Engineer: The starting design is this nanobody: QVQLQESGGGLVQAGGSLRLSCAASGRTSVIQRYGWYRQAPGKEREFVATIRRNGGTNYADSVKGRFTISRDNAKNTVYLQMNSLKPEDTAVYYCAAIDFILATYYTGGEKDYHYWGQGTQVTVSS

Its target is a NosL family protein from Campylobacterota: MFKLLISSLTVLLLAGCQNITPEVKTDKKTAPAKTRVEKSEAQKTMQKHPMQKPMMHKMFQSVDKKDAILVQTGPNKEHCAMCGMNLIKFYKTSHAAKLNGKNIQYCSLHCLTEHINEGAELENPMVVDVDSLKFIPVTEAFYVVGSDVPETMSPVSKYAFKNLDLAKAFQKKHGGKIVDFYSAWQEAKKDFQK

Backbone model:
């Protein structure tokens, strides 16, 4: 129950680790030699494929498969329990809870809310912390509601953070309001009105 | 926070009926289950009835067939209709509620409930 156990140091280390990811350095391997010399007309035509927009790297919700925590078991463990959407692709909005002792995972607060509306008695509600990519209790989360980052299954974004300073940094960059889970959940309930 | 307030208790003759009400206020959308418990003098508090968000109900064997729990979601109110009352039903009746956000796991007992009313006295005379 000490502040030290809140892994504030871990969150700082994860932020530092993300700054160290040399995936940006892969531009070293790819950028200088290839882009200057190899210009094929067929390759440019393939790059104009309408279904592959440059926005794929802007899907904030997605993570590498190795970074996604899947709490469900069985053949459908990678899919949202309510809508079937891929939990790795929509990971940063992911929520989880237990139902009758069984772990259930959702692609977003929208689907968790839908399950409650259908009468599920969930326990131990959890949400992915955007920074650490770990599940945290919703009671420990700071939600940024209404940012310009796209949401999963809802028109209003609701991204969760363990660390308030990181929520504030996200808010400064993307807008929105920092609220608790209850307020984020009330916003999600609006998806089902009308 | 959720507040619960019971009403409708009183004195009734054996074989009679009484309807208890429990009005919930505050952040009532967090409530996923209501329960009625009772405590007779010198006894431990015991389960009476429960109603879930989806309307599903469960009853203690001692009241099954005589008591009916129901809810009015528009009024945030839960009811306990008590028929064929017996002197053994004499107790303080408590309304309780489970908060979805605070629920860590269910034990099946009164410790699962996060909010409690002050209680209302029901006295059944013979």
């Amino acid at each position: 129950m000490f502040k030290l156990l809140i892994s504030s140091l871990t969150v700082l280390l994860l932020a530092g680790c993300q700054n160290i990811t040399p995936e940006v350095k892969t531009d070293k391997k790819t950028a200088p030699a290839k882009t200057r010399v190899e210009k094929s007309e067929a390759q440019k035509t393939m790059q104009k494929h309408p279904m592959q927009k440059p926005m794929m790297h802007k899907m904030f919700q997605s993570v590498d498969k190795k970074d996604a925590i899947l709490v469900q078991t069985g053949p459908n463990k990678e899919h949202c329990a309510m809508c079937g959407m891929n939990l790795i692709k929509f990971y940063k909005t992911s929520h989880a809870a237990k139902l009758n002792g069984k772990n259930i995972q959702y692609c977003s607060l929208h689907c968790l809310t839908e399950h409650i509306n259908e009468g599920a008695e969930l326990e131990n509600p959890m949400v992915v912390d955007v920074d650490s990519l770990k599940f945290i209790p919703v009671t420990e989360a700071f939600y940024v509601v209404g940012s310009d980052v796209p949401e999963t299954m809802s028109p209003v974004s609701k991204y969760a953070f363990k660390n308030l300073d990181l929520a504030k940094a996200f808010q400064k960059k993307h807008g929105g309001k920092i609220v608790d889970f209850y307020s984020a959940w009330q916003e999600a309930k609006k998806d089902f009105q009308k | 926070q959720v507040q619960l307030q019971e009403s409708g208790g009183g004195l009734v003759q054996a074989g009679g009926s009484l309807r208890l009400s429990c009005a919930a206020s505050g952040r009532t959308s967090v409530i996923q289950r209501y329960g009625w418990y009772r405590q007779a003098p010198g006894k431990e508090r015991e389960f009476v009835a429960t109603i879930r968000r989806n309307g599903g109900t469960n009853y203690a064997d001692s009241v099954k067939g005589r008591f009916t729990i129901s809810r009015d979601n528009a009024k945030n109110t839960v009811y306990l209709q008590m028929n064929s009352l017996k002197p053994e039903d004499t107790a303080v009746y408590y309304c309780a509620a489970i908060d979805f956000i605070l629920a860590t796991y269910y034990t099946g007992g009164e410790k699962d409930y996060h909010y409690w009313g002050q209680g209302t006295q029901v006295t059944v005379s013979s």

How does the binder sit?

Analyst: All structures and binding effects here are computed, not measured. Numbering runs sequentially along each chain, without an antibody scheme. In CDR3, binder F100 nestles among target L112, I116, L122, P125, F181 and W185. CDR1 reaches target E121 and the helix bearing Y182, while CDR2 meets target I116, G119 and E121.

Engineer: In CDR3, T104 grazes target E123 and N124, while Y106 rests on E123 and makes a backbone hydrogen bond to it. Could T104R/Y106G boost binding?

Analyst: Yes, predicted binding rises, and this mutant becomes the parent sequence. R104 lies against target N124, G106 only brushes E123, and binder R52 gains a salt bridge to target E121. Arginine may suit this acidic loop, but neither substitution is tested alone.

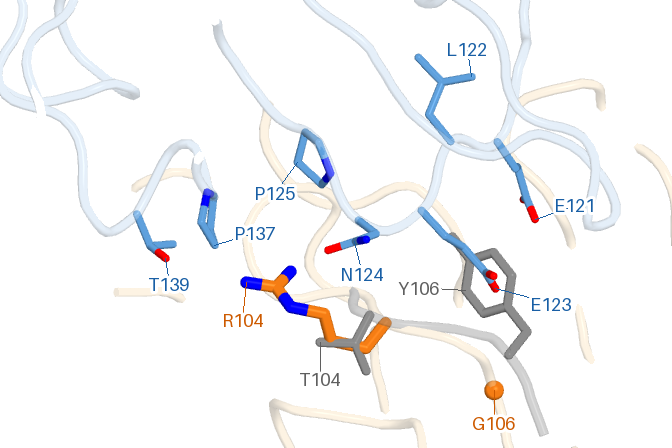
T104R/Y106G near target E123 and N124, with old side chains gray, new ones orange and target residues blue. In every panel, a dashed line is a polar contact in that particular model; only those that persist from model to model count as bonds in the text.

Engineer: V30 in CDR1 touches target Y182, and R104 touches target N124. Is V30I/R104M expected to keep, gain or lose binding?

Analyst: It is expected to lose a great deal. No reliable pose emerges, so contacts cannot tell us which substitution is responsible.

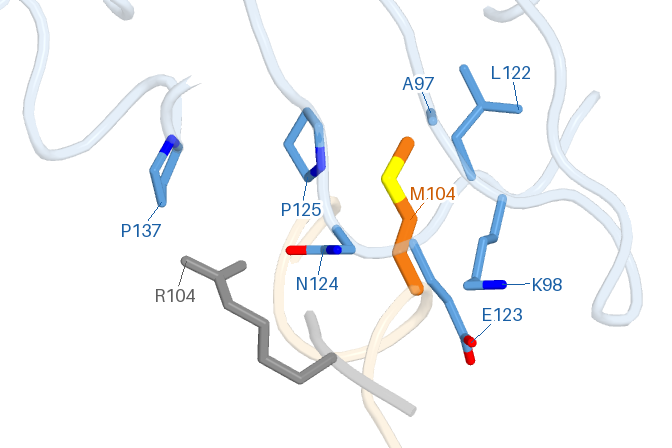
R104M overlaid on the earlier pose, near target E123 and N124.

Engineer: S29 in CDR1 hydrogen-bonds to target Q186. Should I prioritize S29D?

Analyst: Yes, computed binding improves, and the parent sequence takes on D29. It hydrogen-bonds to target Y182 and Q186, contacts Y182 and W185, and forms a salt bridge with K189. That network apparently outweighs the losses, which include binder R27's salt bridge to target D180.

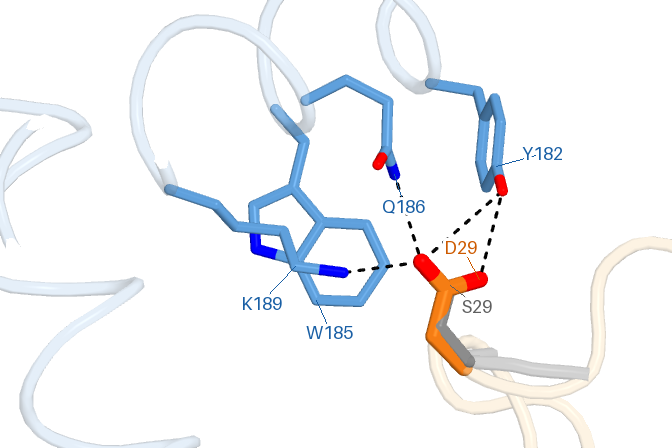
S29D among target Y182, W185, Q186 and K189.

Engineer: F100 now contacts target I116, P125, F181 and W185, and its neighbor I101 touches F181. Would F100Y/I101M be a stronger or weaker candidate?

Analyst: Much weaker, by prediction. M101 keeps target F181, but Y100 loses P125, and a backbone hydrogen bond that binder G106 can make to target E123 is lost. The hydroxyl may fit poorly in this nonpolar patch, though methionine could also be responsible.

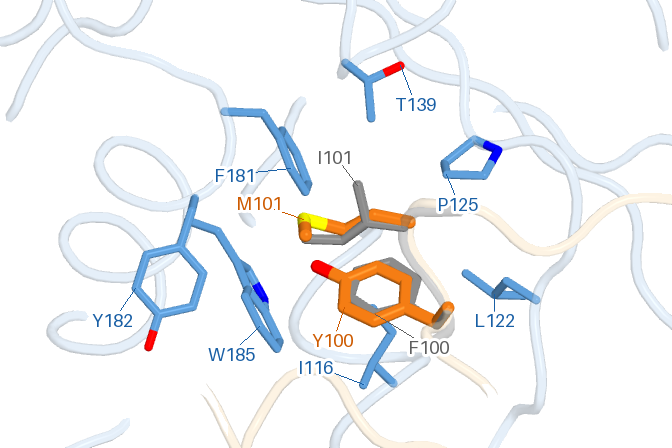
F100Y/I101M beside target I116, P125, F181 and W185.

Engineer: Binder D29 bonds with target Y182, Q186 and K189. Could D29M strengthen binding?

Analyst: No, predicted binding drops sharply. The mutant cannot be placed with confidence, plausibly because methionine cannot replace the carboxylate's polar bonds.

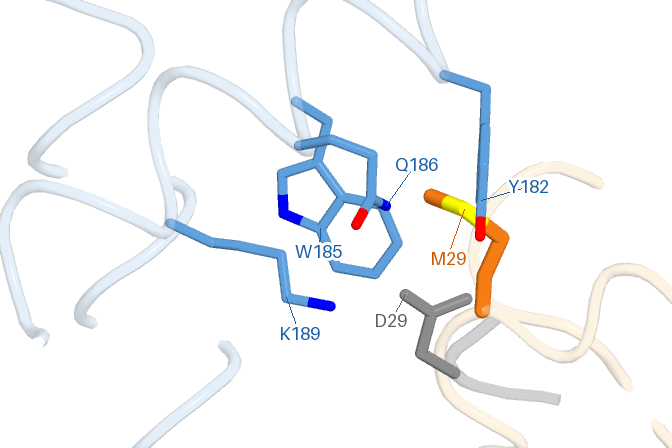
D29M overlaid on the earlier pose, near target Y182, Q186 and K189.

Engineer: Binder I101 leans on target F181. Does I101A keep, gain or lose binding?

Analyst: It is predicted to lose heavily. A101 touches target F181 and Y182, but binder D99 takes over from D29 on Y182, and G106 loses its bond to target E123. Isoleucine's bulk may keep the surrounding contacts in place.

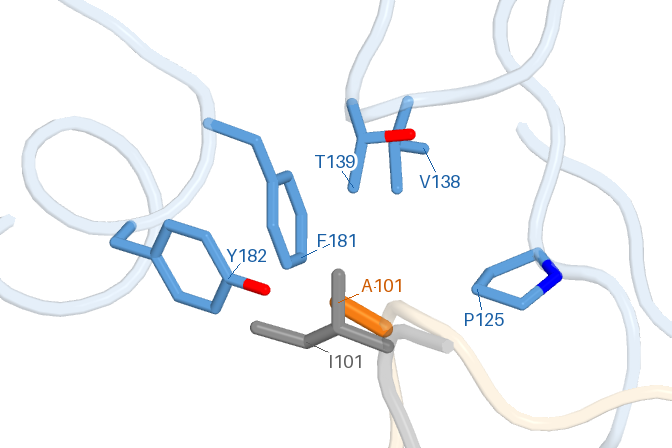
I101A near target F181 and Y182.

Engineer: R27 in CDR1 lies against target Y182. Does R27L deserve priority?

Analyst: No, modelled binding falls. L27 still meets Y182, while binder Y105 loses contact with target K98. The local contacts do not explain the decline.

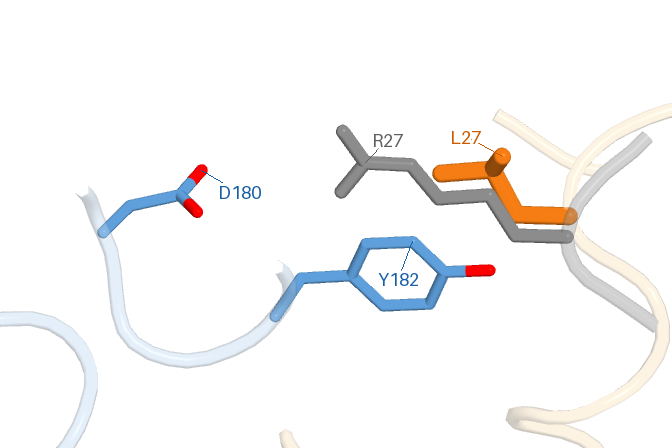
R27L beside target D180 and Y182.

Engineer: R53 in CDR2 contacts target I116, and R104 contacts target N124. Is R53Y/R104H stronger or weaker?

Analyst: Far weaker, the prediction suggests. Y53 meets target G119 instead, H104 only skims E123 and N124, and binder Y105 replaces G106 in bonding to E123. The arginines' reach or charge may matter, though their effects are not separated.

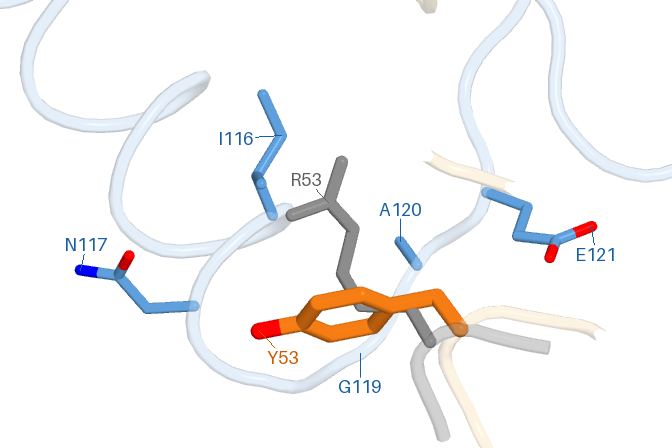
R53Y near target I116, G119 and E121.

Engineer: Binder D29 pairs with target K189 and hydrogen-bonds to Y182 and Q186. Could D29E improve binding?

Analyst: No, it is expected to reduce binding. E29 retains only the contact with target W185, although binder R27 regains its bridge to target D180. Charge alone seems insufficient: aspartate's shorter reach probably positions the carboxylate for these partners.

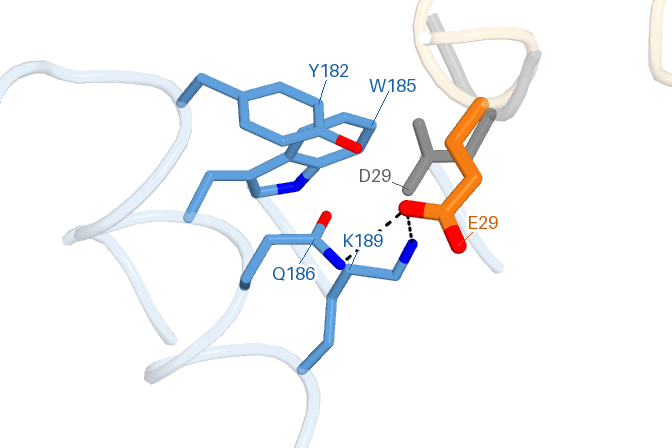
D29E among target Y182, W185, Q186 and K189.

Engineer: R33 in CDR1 forms a salt bridge with target E121. A103 in CDR3 touches target E123 and bonds backbone to backbone with N124. What is expected of R33Y/A103T?

Analyst: A loss of predicted binding. T103 preserves alanine's contacts and Y33 hydrogen-bonds to E121, but binder R53 and R104 leave target I116 and N124. Giving up the charge pair may contribute.

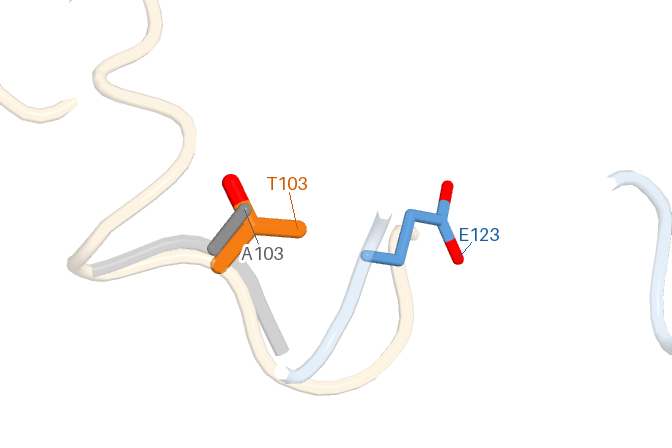
A103T beside target E123.

Engineer: R52 in CDR2 rests on target E121, and I101 on target F181. Should I put R52K/I101Y high on my list?

Analyst: No, computed binding falls steeply. K52 stays on E121 and Y101 spreads across target T139, F181 and Y182, while binder R53 loses target I116. The ring might disturb the seating, but lysine's share is unknown.

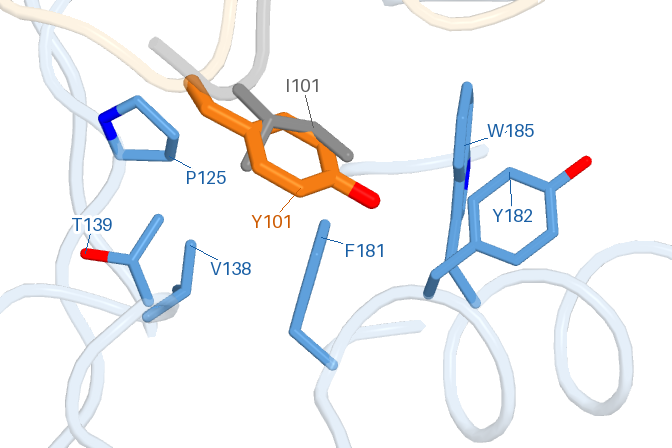
I101Y near target T139, F181 and Y182.

Engineer: Binder R27 touches target Y182, and R33 pairs with target E121. Would R27S/R33F bind more strongly or more weakly?

Analyst: Much more weakly, as modelled. Both positions keep their partners, but the salt bridge disappears and the pose shifts, shedding contacts with target K98, I116 and E123. Removing positive charge near acidic residues is a plausible cause.

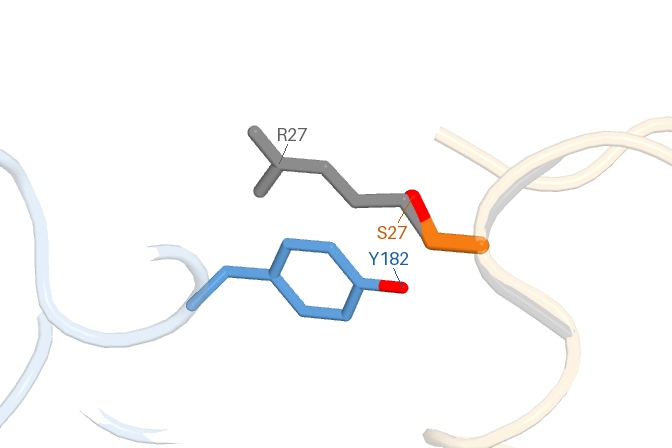
R27S beside target Y182.

Engineer: Binder V30 sits against target Y182, and A103 against target E123 and N124. Could V30M/A103L boost binding?

Analyst: No, predicted binding declines. Both new residues keep those contacts, while binder R104 moves from target N124 to P137 and R27 regains target D180. The extra bulk seems to add nothing, but the contacts give no clear cause.

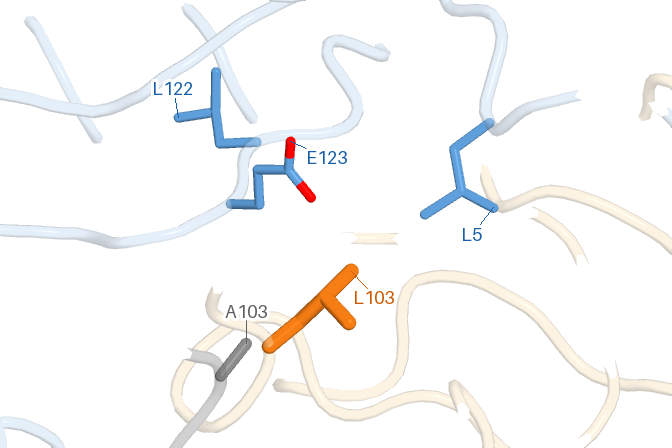
A103L near target L122 and E123.

Engineer: Q32 in CDR1 touches target E121 and hydrogen-bonds to the L122 backbone, while F100 occupies the nonpolar patch. Does Q32Y/F100I keep, gain or lose binding?

Analyst: A large loss is predicted. Y32 lacks the bond to L122, and I100 keeps target I116 and W185 but misses P125 and F181. Either the missing bond or the smaller nonpolar surface could account for it.

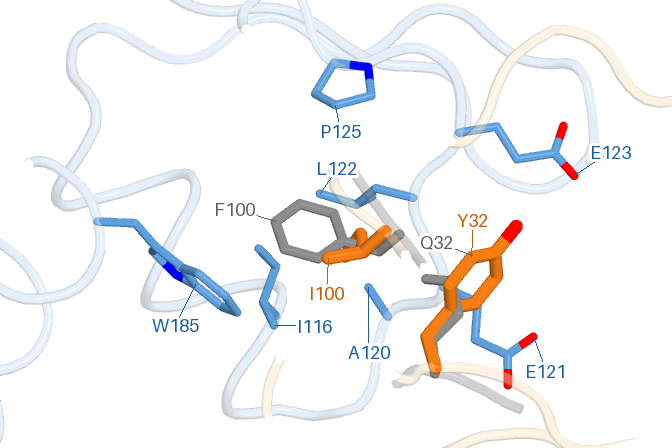
Q32Y/F100I near target I116, E121, L122 and W185.

Engineer: In CDR2, R52 contacts target E121 and N54 contacts target G119. Is R52Y/N54D worth prioritizing?

Analyst: Yes, modelled binding rises, making this the parent sequence. Y52 keeps E121 and lies along target D27, K28 and K29, hydrogen-bonding to their backbone. D54 keeps G119 and forms a salt bridge with target K29. Binder R33 also pairs with target D27, and framework F47 meets target K25 and T26. Engaging this additional loop probably explains the gain, which belongs to the pair.

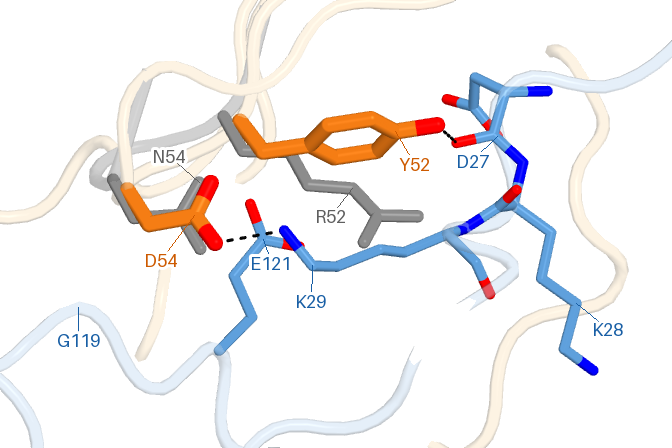
R52Y/N54D with target D27, K28, K29, G119 and E121.

Engineer: Binder Q32 bonds to the target's L122 backbone, and D54 pairs with target K29. Is Q32I/D54N a stronger or weaker candidate?

Analyst: Far weaker, by prediction. The pose shifts, with I32 touching target E123 and N54 making a backbone hydrogen bond to E121. Binder R33 trades target D27 for E123. Losing both the L122 bond and the K29 bridge may let the binder slide.

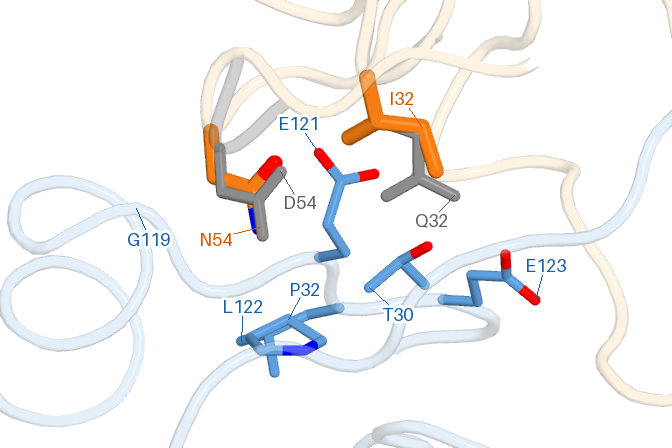
Q32I/D54N near target G119, E121, L122 and E123.

Engineer: Which design comes out best overall?

Analyst: The one carrying S29D/R52Y/N54D/T104R/Y106G: QVQLQESGGGLVQAGGSLRLSCAASGRTDVIQRYGWYRQAPGKEREFVATIYRDGGTNYADSVKGRFTISRDNAKNTVYLQMNSLKPEDTAVYYCAAIDFILARYGTGGEKDYHYWGQGTQVTVSS

It is predicted to bind far better than the start, with a confidently modelled interface.

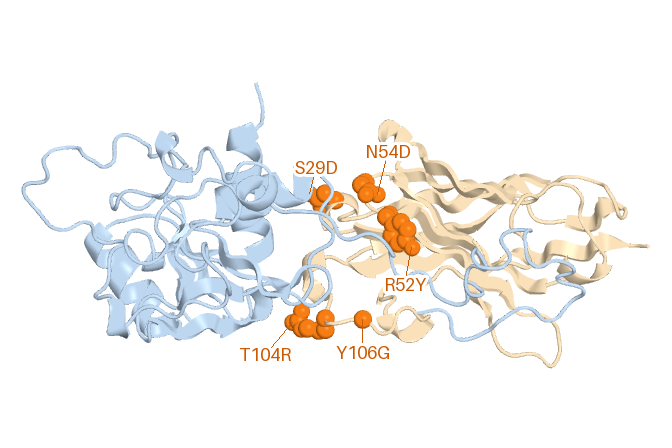
The final complex, with the target pale blue, the binder pale orange and side chains that differ from the start as orange spheres.

Engineer: What does this target want from a binder?

Analyst: The predictions favor a nonpolar center ringed by well-placed polar groups. At the center, binder F100 and I101 cover the patch around target F181 and W185. Beside it, binder position 29 prefers aspartate over serine, glutamate or methionine for reaching target Y182, Q186 and K189, and position 27 prefers arginine over leucine.

With less certainty, because the evidence comes from paired substitutions, they favor binder Q32, a small A103, and arginines at 33, 53 and 104 along the target stretch from I116 to N124, accompanied by G106. Binder Y52 with D54 extends the interface to the target loop from D27 to K29.

They argue against shrinking binder I101 to alanine, lengthening D29, stripping the arginines at 27, 33, 53 or 104, or assuming that a bulkier side chain will fit better.